Designing a minibinder for citrate lyase acyl carrier protein

A leucine at the very end of the chain marks this site on the citrate lyase acyl carrier protein of Lactobacillus acidophilus. It closes a tail that lies beside a helix bearing small nonpolar side chains and arginines.

Target sequence: MEIKTTAVAGTLESSDIQIMISKGSDGIKIDLESEVKKAYGDQIEKVITETLKKYGLDNVNIKATDKGALDCVIKARTLAAAQRATETQDKPDLEVL

Starting binder, 78 residues: SKELKKLIKKTPDSLLDLFVYILTQVQEGASEENAEKIKKKLEKRVKNKVEKKLFDMVMKNAKDSDFAKEFREVLKNQ

Predicted starting complex, target first:
């Protein structure tokens, strides 16, 4: 699976997360902004990373801005960004969730 | 809305996660064809009258960003 364009999914609204995904060169790198980063940052990054790996992406840069999203929201927005960036929106995959 | 809160409270978390997914896909511009594929898979998971009512409400309002925001906030606050 290959990144074809930089893409964004999600919003900066309450209980949401905004994910920007771009082509990377050395693994999955996440720049996370979250008011709960100290307590939950590792979990947020884990959910993002696992979702990307299940989708077959392993060299990407992520900018994530969390406004208190539940894990299911993080998964859904990460998958949406990945599908946009790889131009694979025609492959809805419930198994990644 | 009060009805949304009641329906979410009576719906299993595993199904609610899938409703968040379809709302995300539609809000992010999924094609009609791709949204229909997700809808068909989701219908197989709906098992009772309460779940069907919530499913129908979600599908009716999937393009409404205010509904999607309310859904996330109700889910978080239960």
């Amino acid at each position: 699976m290959e990144i074809k364009t930089t893409a964004v999914a999600g919003t900066l609204e309450s209980s949401d997360i905004q994910i920007m995904i771009s082509k990377g060169s050395d693994g999955i790198k996440i720049d996370l902004e979250s008011e709960v980063k100290k307590a939950y940052g590792d979990q947020i990054e884990k959910v993002i990373t696992e979702t990307l790996k299940k989708y077959g992406l392993d060299n990407v840069n992520i900018k994530a801005t969390d406004k208190g999203a539940l894990d299911c929201v993080i998964k859904a927005r990460t998958l949406a960004a990945a599908q946009r960036a790889t131009e694979t929106q025609d492959k809805p995959d419930l198994e990644v969730l | 809305s009060k009805e949304l809160k009641k329906l979410i409270k009576k719906t299993p978390d595993s199904l609610l996660d899938l409703f968040v997914y379809i709302l995300t896909q539609v809000q992010e511009g999924a094609s009609e064809e791709n949204a229909e594929k997700i809808k068909k898979k989701l219908e197989k998971r709906v098992k009772n009258k309460v779940e069907k009512k919530l499913f129908d409400m979600v599908m009716k309002n999937a393009k409404d960003s205010d509904f999607a925001k309310e859904f996330r906030e109700v889910l978080k606050n239960q």

At the start, binder helix 2 lies along the target helix from C72 to R84, binder helix 3 meets the target tail from Q89 to L94, and binder helix 5 reaches target E13, D16 and G68. Every structure and outcome here is computed, and none has been measured. Mutations always name binder residues, and each step is compared with the current lead, the best design so far.

Step 1. Problem: What happens when the starting binder takes V20A and Q25F in helix 2, with E32D in helix 3? Solution: It is expected to be a weaker binder, so the start remains the current lead. Valine rested against target C72 and V73, whereas alanine hardly reaches the surface. Phenylalanine lies against target Q83 and Q89 but cannot keep glutamine's hydrogen bond to Q83. Binder position 32 has no lasting contact either way, which points toward the helix 2 mutations.

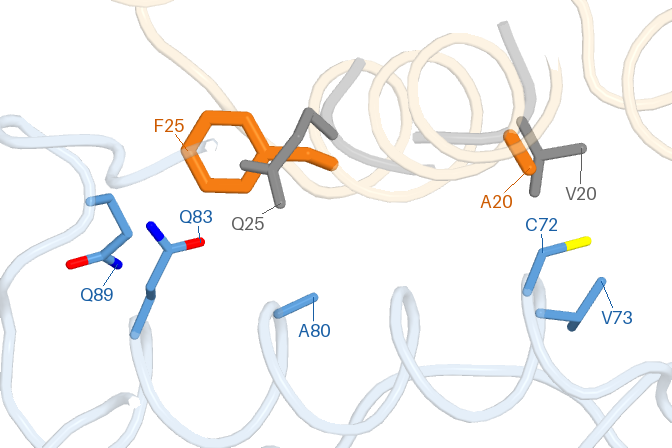
Q25F and V20A, with old side chains in gray, new ones in orange, and target C72, V73, Q83 and Q89 in blue. These views use one predicted model apiece and draw its polar contacts as dashes; the description keeps to bonds found in a majority of the models.

Step 2. Problem: How do N34I and K41E in helix 3 fare alongside K76S in helix 5? Solution: They are predicted to stabilize the complex greatly, and all carry forward. Isoleucine gives up a hydrogen bond to the target Q89 backbone and gains packing against P92, a plausible match for a nonpolar side chain. Glutamate touches target L94 as lysine did. Serine leaves target G68 and L70 to hydrogen-bond with S15. No single mutation can claim the gain.

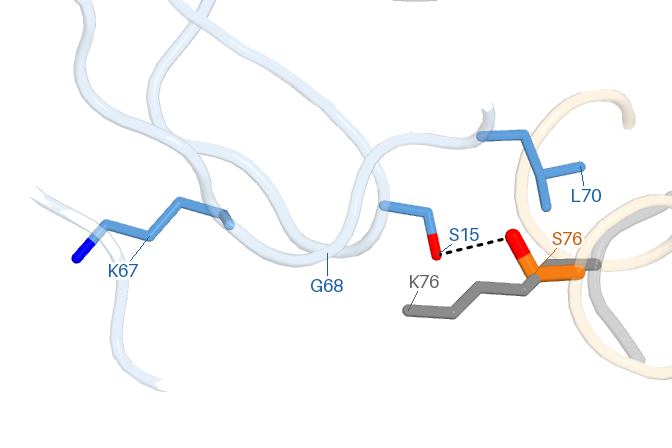
K76S beside target S15, K67, G68 and L70.

Step 3. Problem: Suppose helix 2 takes S14K, D17A and L18M, while S76K restores the helix 5 lysine. What follows? Solution: This is expected to be a far stronger binder and becomes the current lead. Where serine had no steady contact, binder K14 hydrogen-bonds to the backbone of target E95 and L97, and its charge probably suits that acidic chain end. Alanine adds target L97 to its C72 contact, and methionine spans L94 and L97. Binder K76 returns to the target G68 backbone, though its share of the gain is unknown.

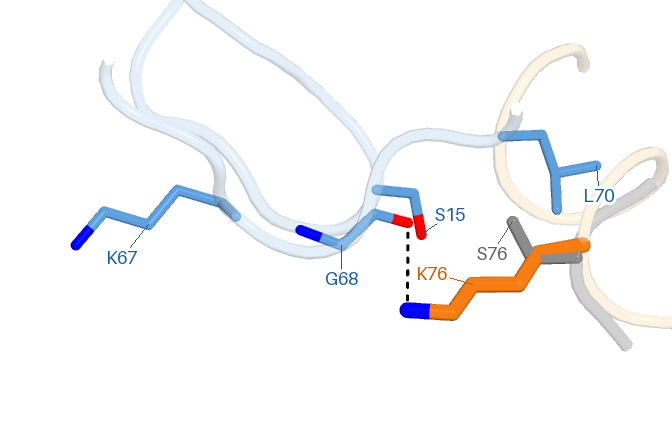
S76K beside target S15, K67, G68 and L70.

Step 4. Problem: What do Y21L and E28P do in helix 2? Solution: The pair is predicted to destabilize the complex and is dropped. Tyrosine lay among target L79, A80, L94 and L97 and hydrogen-bonded to Q83; leucine reaches only A76, A80 and L97. Proline loses all of glutamate's contacts, including a salt bridge with target R84, and may also distort the helix.

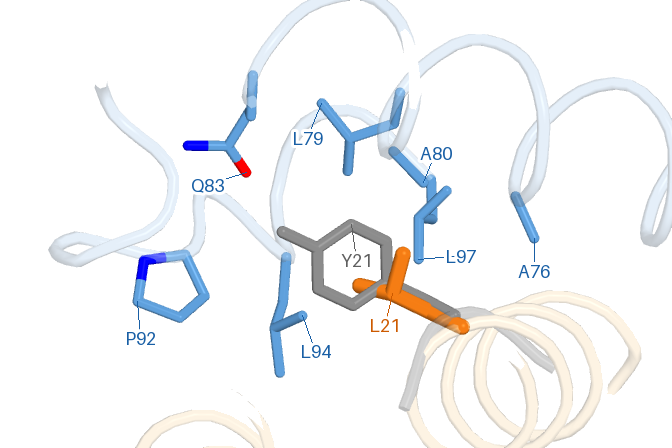
Y21L among target L79, A80, Q83, L94 and L97.

Step 5. Problem: Where do A17V, V20Y and E28W in helix 2, plus K76L, leave the design? Solution: It is expected to be a far weaker binder, and the current lead stands. Valine keeps alanine's partners, tyrosine adds target R77, and tryptophan spreads over the target strand around V8. However, leucine cannot hydrogen-bond to target G68, and binder K14 trades its backbone bonds for a salt bridge with target E95. The added bulk may shift helix 2.

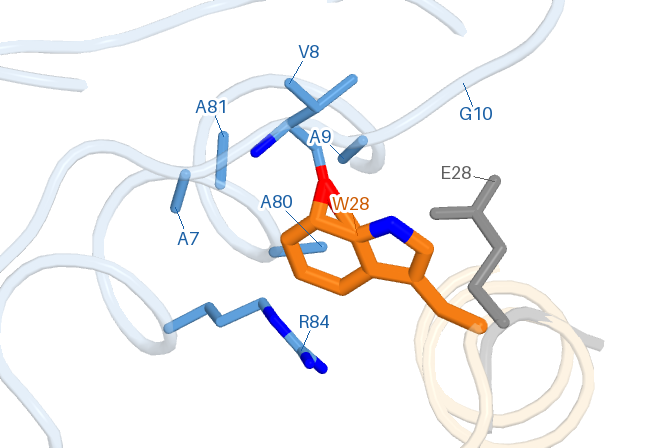
E28W against target A7, V8, A9, A80 and R84.

Step 6. Problem: What about K37H and R45N, both in helix 3? Solution: A weaker binder is expected, so the pair is set aside. Histidine hydrogen-bonds to the backbone of target D90, where lysine only packed. Asparagine gives up arginine's packing against target L94 and its salt bridge with E95. Either mutation could be responsible.

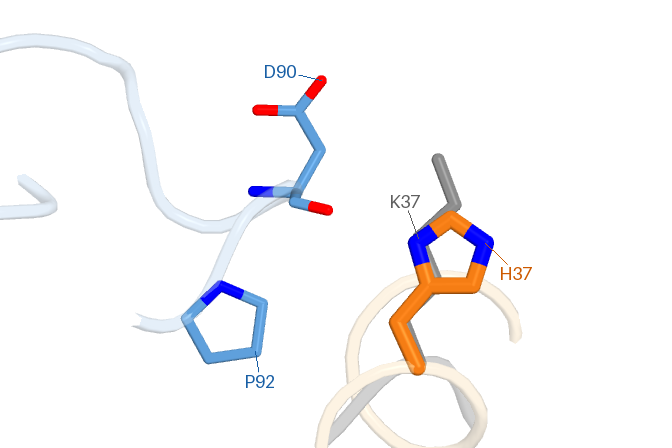
K37H near target D90 and P92.

Step 7. Problem: How does the binder respond to M18I, E28W, I34T and E73N, spread across helices 2, 3 and 5? Solution: The set is predicted to destabilize the complex and is not kept. Isoleucine retains methionine's partners, but tryptophan forfeits the bond to target G10 and the salt bridge with R84, settling against R84 and Q89. Threonine only grazes target Q89, and asparagine loses a hydrogen bond to S14. Binder K14 also releases the tail backbone.

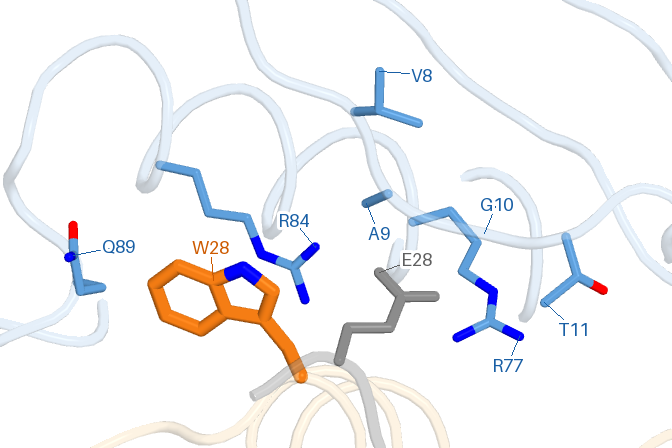
E28W with target A9, G10, R84 and Q89.

Step 8. Problem: What should we expect from K14V and A17M in helix 2, with R45M? Solution: The prediction is a far weaker binder, leaving the current lead in place. Valine has no side-chain donor for the backbone of target E95 and L97. Binder M17 keeps target C72 but loses L97, and binder M45 leaves the interface. Each mutation removes a hold on the tail, a likely reason for so large a loss.

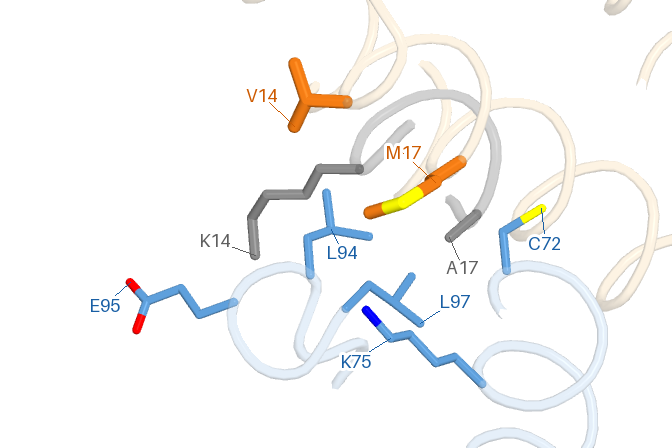
A17M and K14V near target C72, K75, E95 and L97.

Step 9. Problem: Take D13L and Y21I in helix 2, and E41M in helix 3. Which way does the design move? Solution: These are predicted to destabilize the complex severely and are discarded. Isoleucine lacks tyrosine's reach and hydroxyl, losing target A80, L97 and the bond to Q83, while binder K14 slips from the tail backbone. Leucine finds no steady partner, and methionine's added contact with target L94 evidently does not compensate.

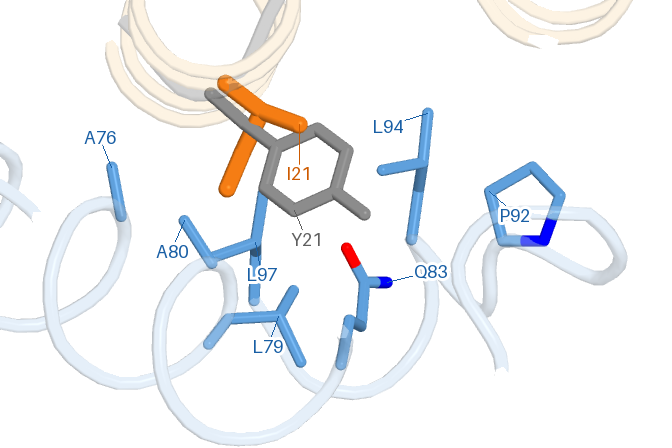
Y21I among target A76, L79, Q83, L94 and L97.

Step 10. Problem: What comes of K37F, M57L and R72L, in helices 3, 4 and 5? Solution: Predicted binding is about the same, and the current lead stays. Leucine loses arginine's salt bridges with target E13 and D16 but preserves its packing. A new bridge from binder K69 to target E13 may offset this, as may removing a positive charge near target R77. Phenylalanine shifts the contact from target D90 to P92, and binder position 57 stays off the interface. Binder K14 loses its backbone bonds here without a net penalty.

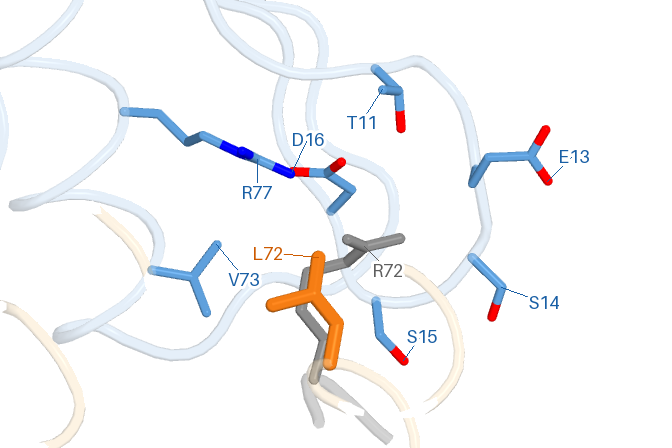
R72L facing target E13, S15, D16, V73 and R77.

Step 11. Problem: What if E28W in helix 2 is paired with R45N in helix 3? Solution: The result is expected to be a slightly stronger binder and becomes the current lead. Tryptophan exchanges glutamate's polar bonds for broad packing over target A9, G10, T11, R77 and R84; aromatic rings often sit well against arginine. Asparagine loses the bridge to target E95 and merely brushes L94. Both mutations appeared in losing combinations, so their value seems to depend on what accompanies them.

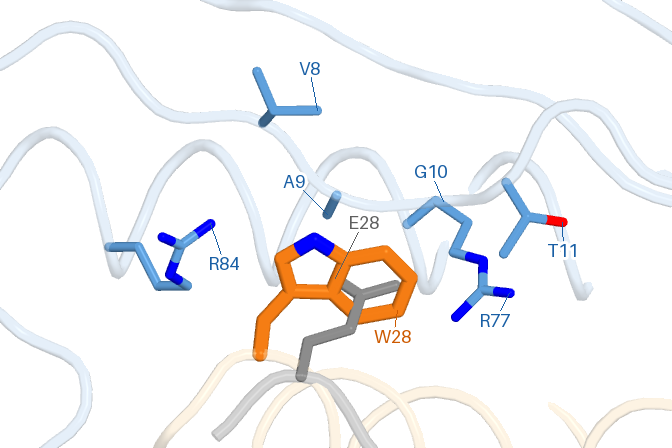
E28W against target A9, G10, T11, R77 and R84.

Step 12. Problem: How do the aromatic mutations Y21W and K76F compare with the current lead? Solution: They are predicted to destabilize the complex sharply, and neither is kept. Tryptophan retains tyrosine's partners, even the bond to target Q83, so its own contacts do not explain the result. Phenylalanine loses the bond to target G68. Elsewhere, binder K14, A17 and T24 lose contacts, suggesting that the larger ring displaces helix 2.

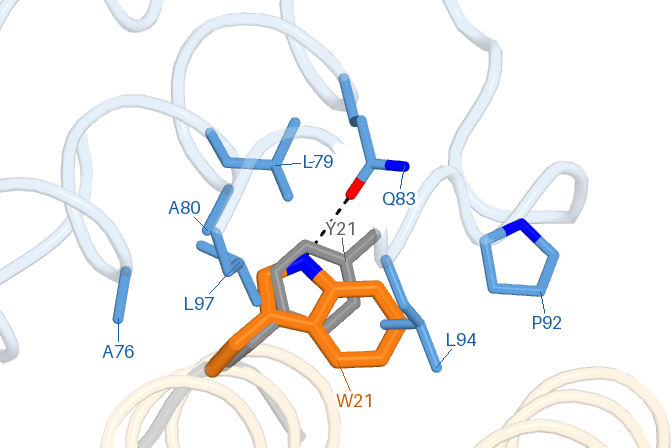
Y21W among target L79, A80, Q83, P92, L94 and L97.

Step 13. Problem: What is the effect of R72Q, E73L and K76N, all in helix 5? Solution: The complex is predicted to be about as stable as before, so nothing carries forward. Glutamine loses the salt bridges to target E13 and D16, and asparagine loses the bond to G68, but each hydrogen-bonds to target S15 instead. Binder position 73 had little contact to lose. This polar patch appears to accept alternative partners.

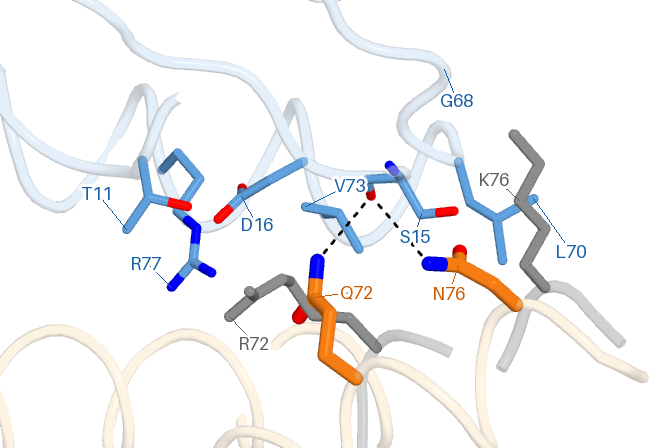
R72Q and K76N around target S15, D16, G68, L70 and V73.

Step 14. Problem: Consider K14W and M18Y in helix 2, with I38L and R72N. What results? Solution: This variant is expected to be a far weaker binder and is dropped. Tryptophan makes no steady contact where lysine held the tail backbone, although tyrosine adds a bond to the backbone of target L94. Leucine still meets target P92, and asparagine loses arginine's salt bridges. Since steps 10 and 13 tolerated losing those bridges, K14W is a likelier cause, though it is not isolated.

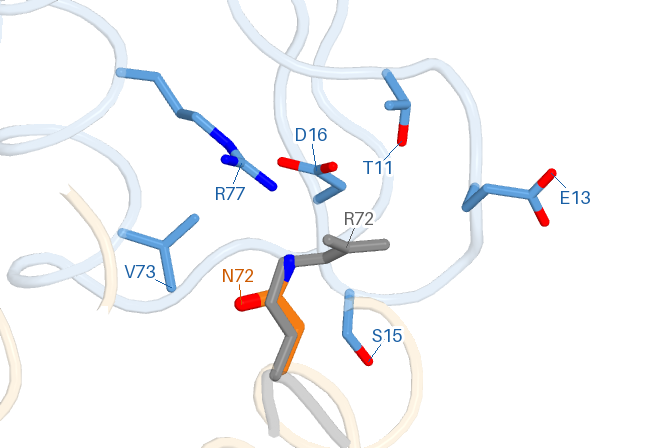
R72N facing target E13, S15, D16 and V73.

Step 15. Problem: How does helix 2 do with D13L, M18I and W28E, when helix 5 carries R72L? Solution: The combination is predicted to destabilize the complex, and the current lead holds. Glutamate recovers the salt bridge with target R84 but surrenders tryptophan's wider packing. Isoleucine keeps target L94 and L97, yet binder K14 loses its backbone bonds, as it did alongside M18I in step 7. Binder L13 gains packing against target C72, while binder L72 gives up the bridges to target E13 and D16.

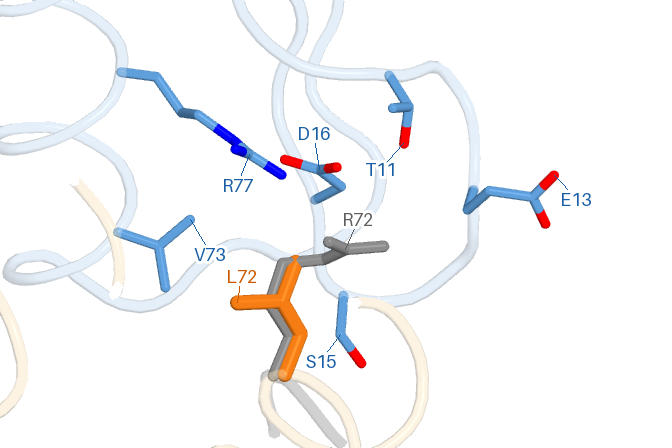
R72L beside target E13, D16, V73 and R77.

Step 16. Problem: And if W28E comes with E41Q in helix 3, and L75Y and K76R in helix 5? Solution: Expected binding is essentially unchanged, and the current lead is retained. Glutamate again bonds to target G10 and R84. Glutamine hydrogen-bonds to the backbone of target P92 and L94, tyrosine to that of C72, and arginine reaches S14 and S15 in place of G68. These additions may balance the lost tryptophan packing.

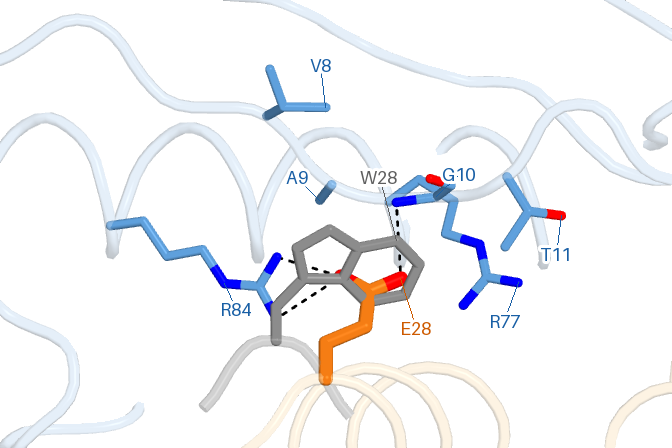
W28E with target A9, G10, T11, R77 and R84.

Step 17. Problem: What do A17L, Q25E and W28L in helix 2 bring, together with K76I? Solution: A far weaker binder is expected, and none is adopted. Binder L17 adds target K75, but binder K14 and M18 lose their hold on target L97, perhaps through crowding. Glutamate forms a salt bridge with target R84, while binder L28 covers only A9 and R84 of tryptophan's target patch. Isoleucine cannot bond to target G68.

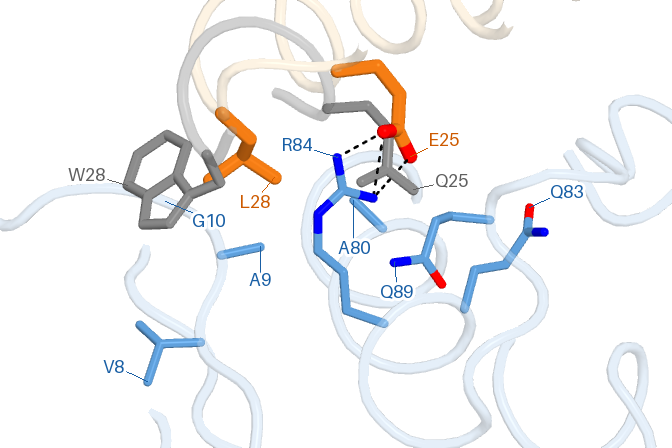
W28L and Q25E near target A9, G10, A80 and R84.

Step 18. Problem: What happens with M18S, Y21V and W28R in helix 2, plus N45Y? Solution: These are predicted to destabilize the complex greatly and are rejected. No reliable bound arrangement emerges, so new contacts cannot be described. Shrinking binder M18 and Y21 presumably uncovers target L94 and L97, and the new arginine might repel target R77 and R84.

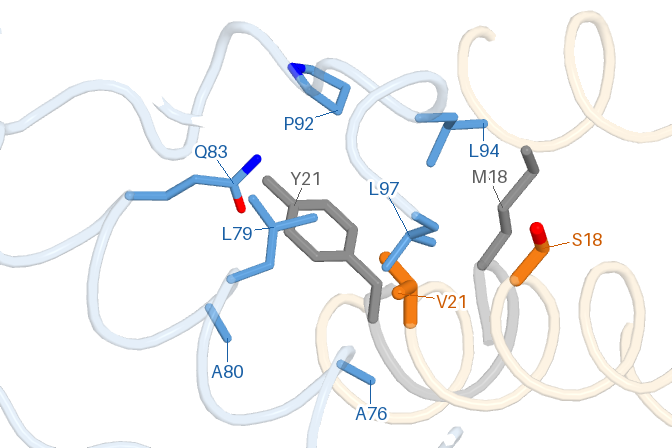
Y21V and M18S with target L79, Q83, L94 and L97.

The best design overall comes from step 11 and is expected to be a far stronger binder than the start. It carries S14K, D17A, L18M, E28W, N34I, K41E and R45N.

Final sequence: SKELKKLIKKTPDKLLAMFVYILTQVQWGASEEIAEKIKKELEKNVKNKVEKKLFDMVMKNAKDSDFAKEFREVLKNQ

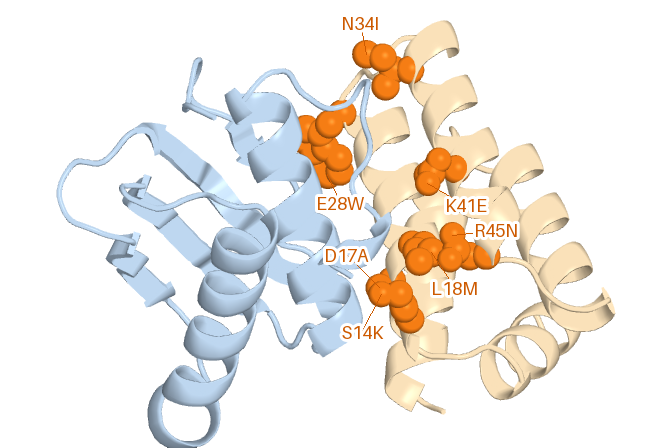
The whole final complex, with the target in pale blue, the binder in pale orange, and side chains that differ from the start as orange spheres.

What, then, does this target want? The predictions favor a binder whose helix 2 engages the target's helix and tail together. At its center is tyrosine at position 21, with its ring among the target's leucines and its hydroxyl at Q83. Around it they favor lysine at 14 for the tail backbone, a small alanine at 17, a flexible methionine at 18, and valine at 20. Tryptophan at 28 has at most a slight, context-dependent edge over glutamate.

In binder helix 3, the favored design places isoleucines at 34 and 38 and glutamate at 41 along the target tail. Helix 5 looks more permissive, accepting arginine, glutamine or leucine at 72 and several hydrogen-bond donors at 76.

The predictions disfavor replacing binder Y21 or K14, enlarging position 17, and putting a nonpolar side chain at 76 or proline at 28. Because the mutations always came in groups, each of these preferences remains an inference.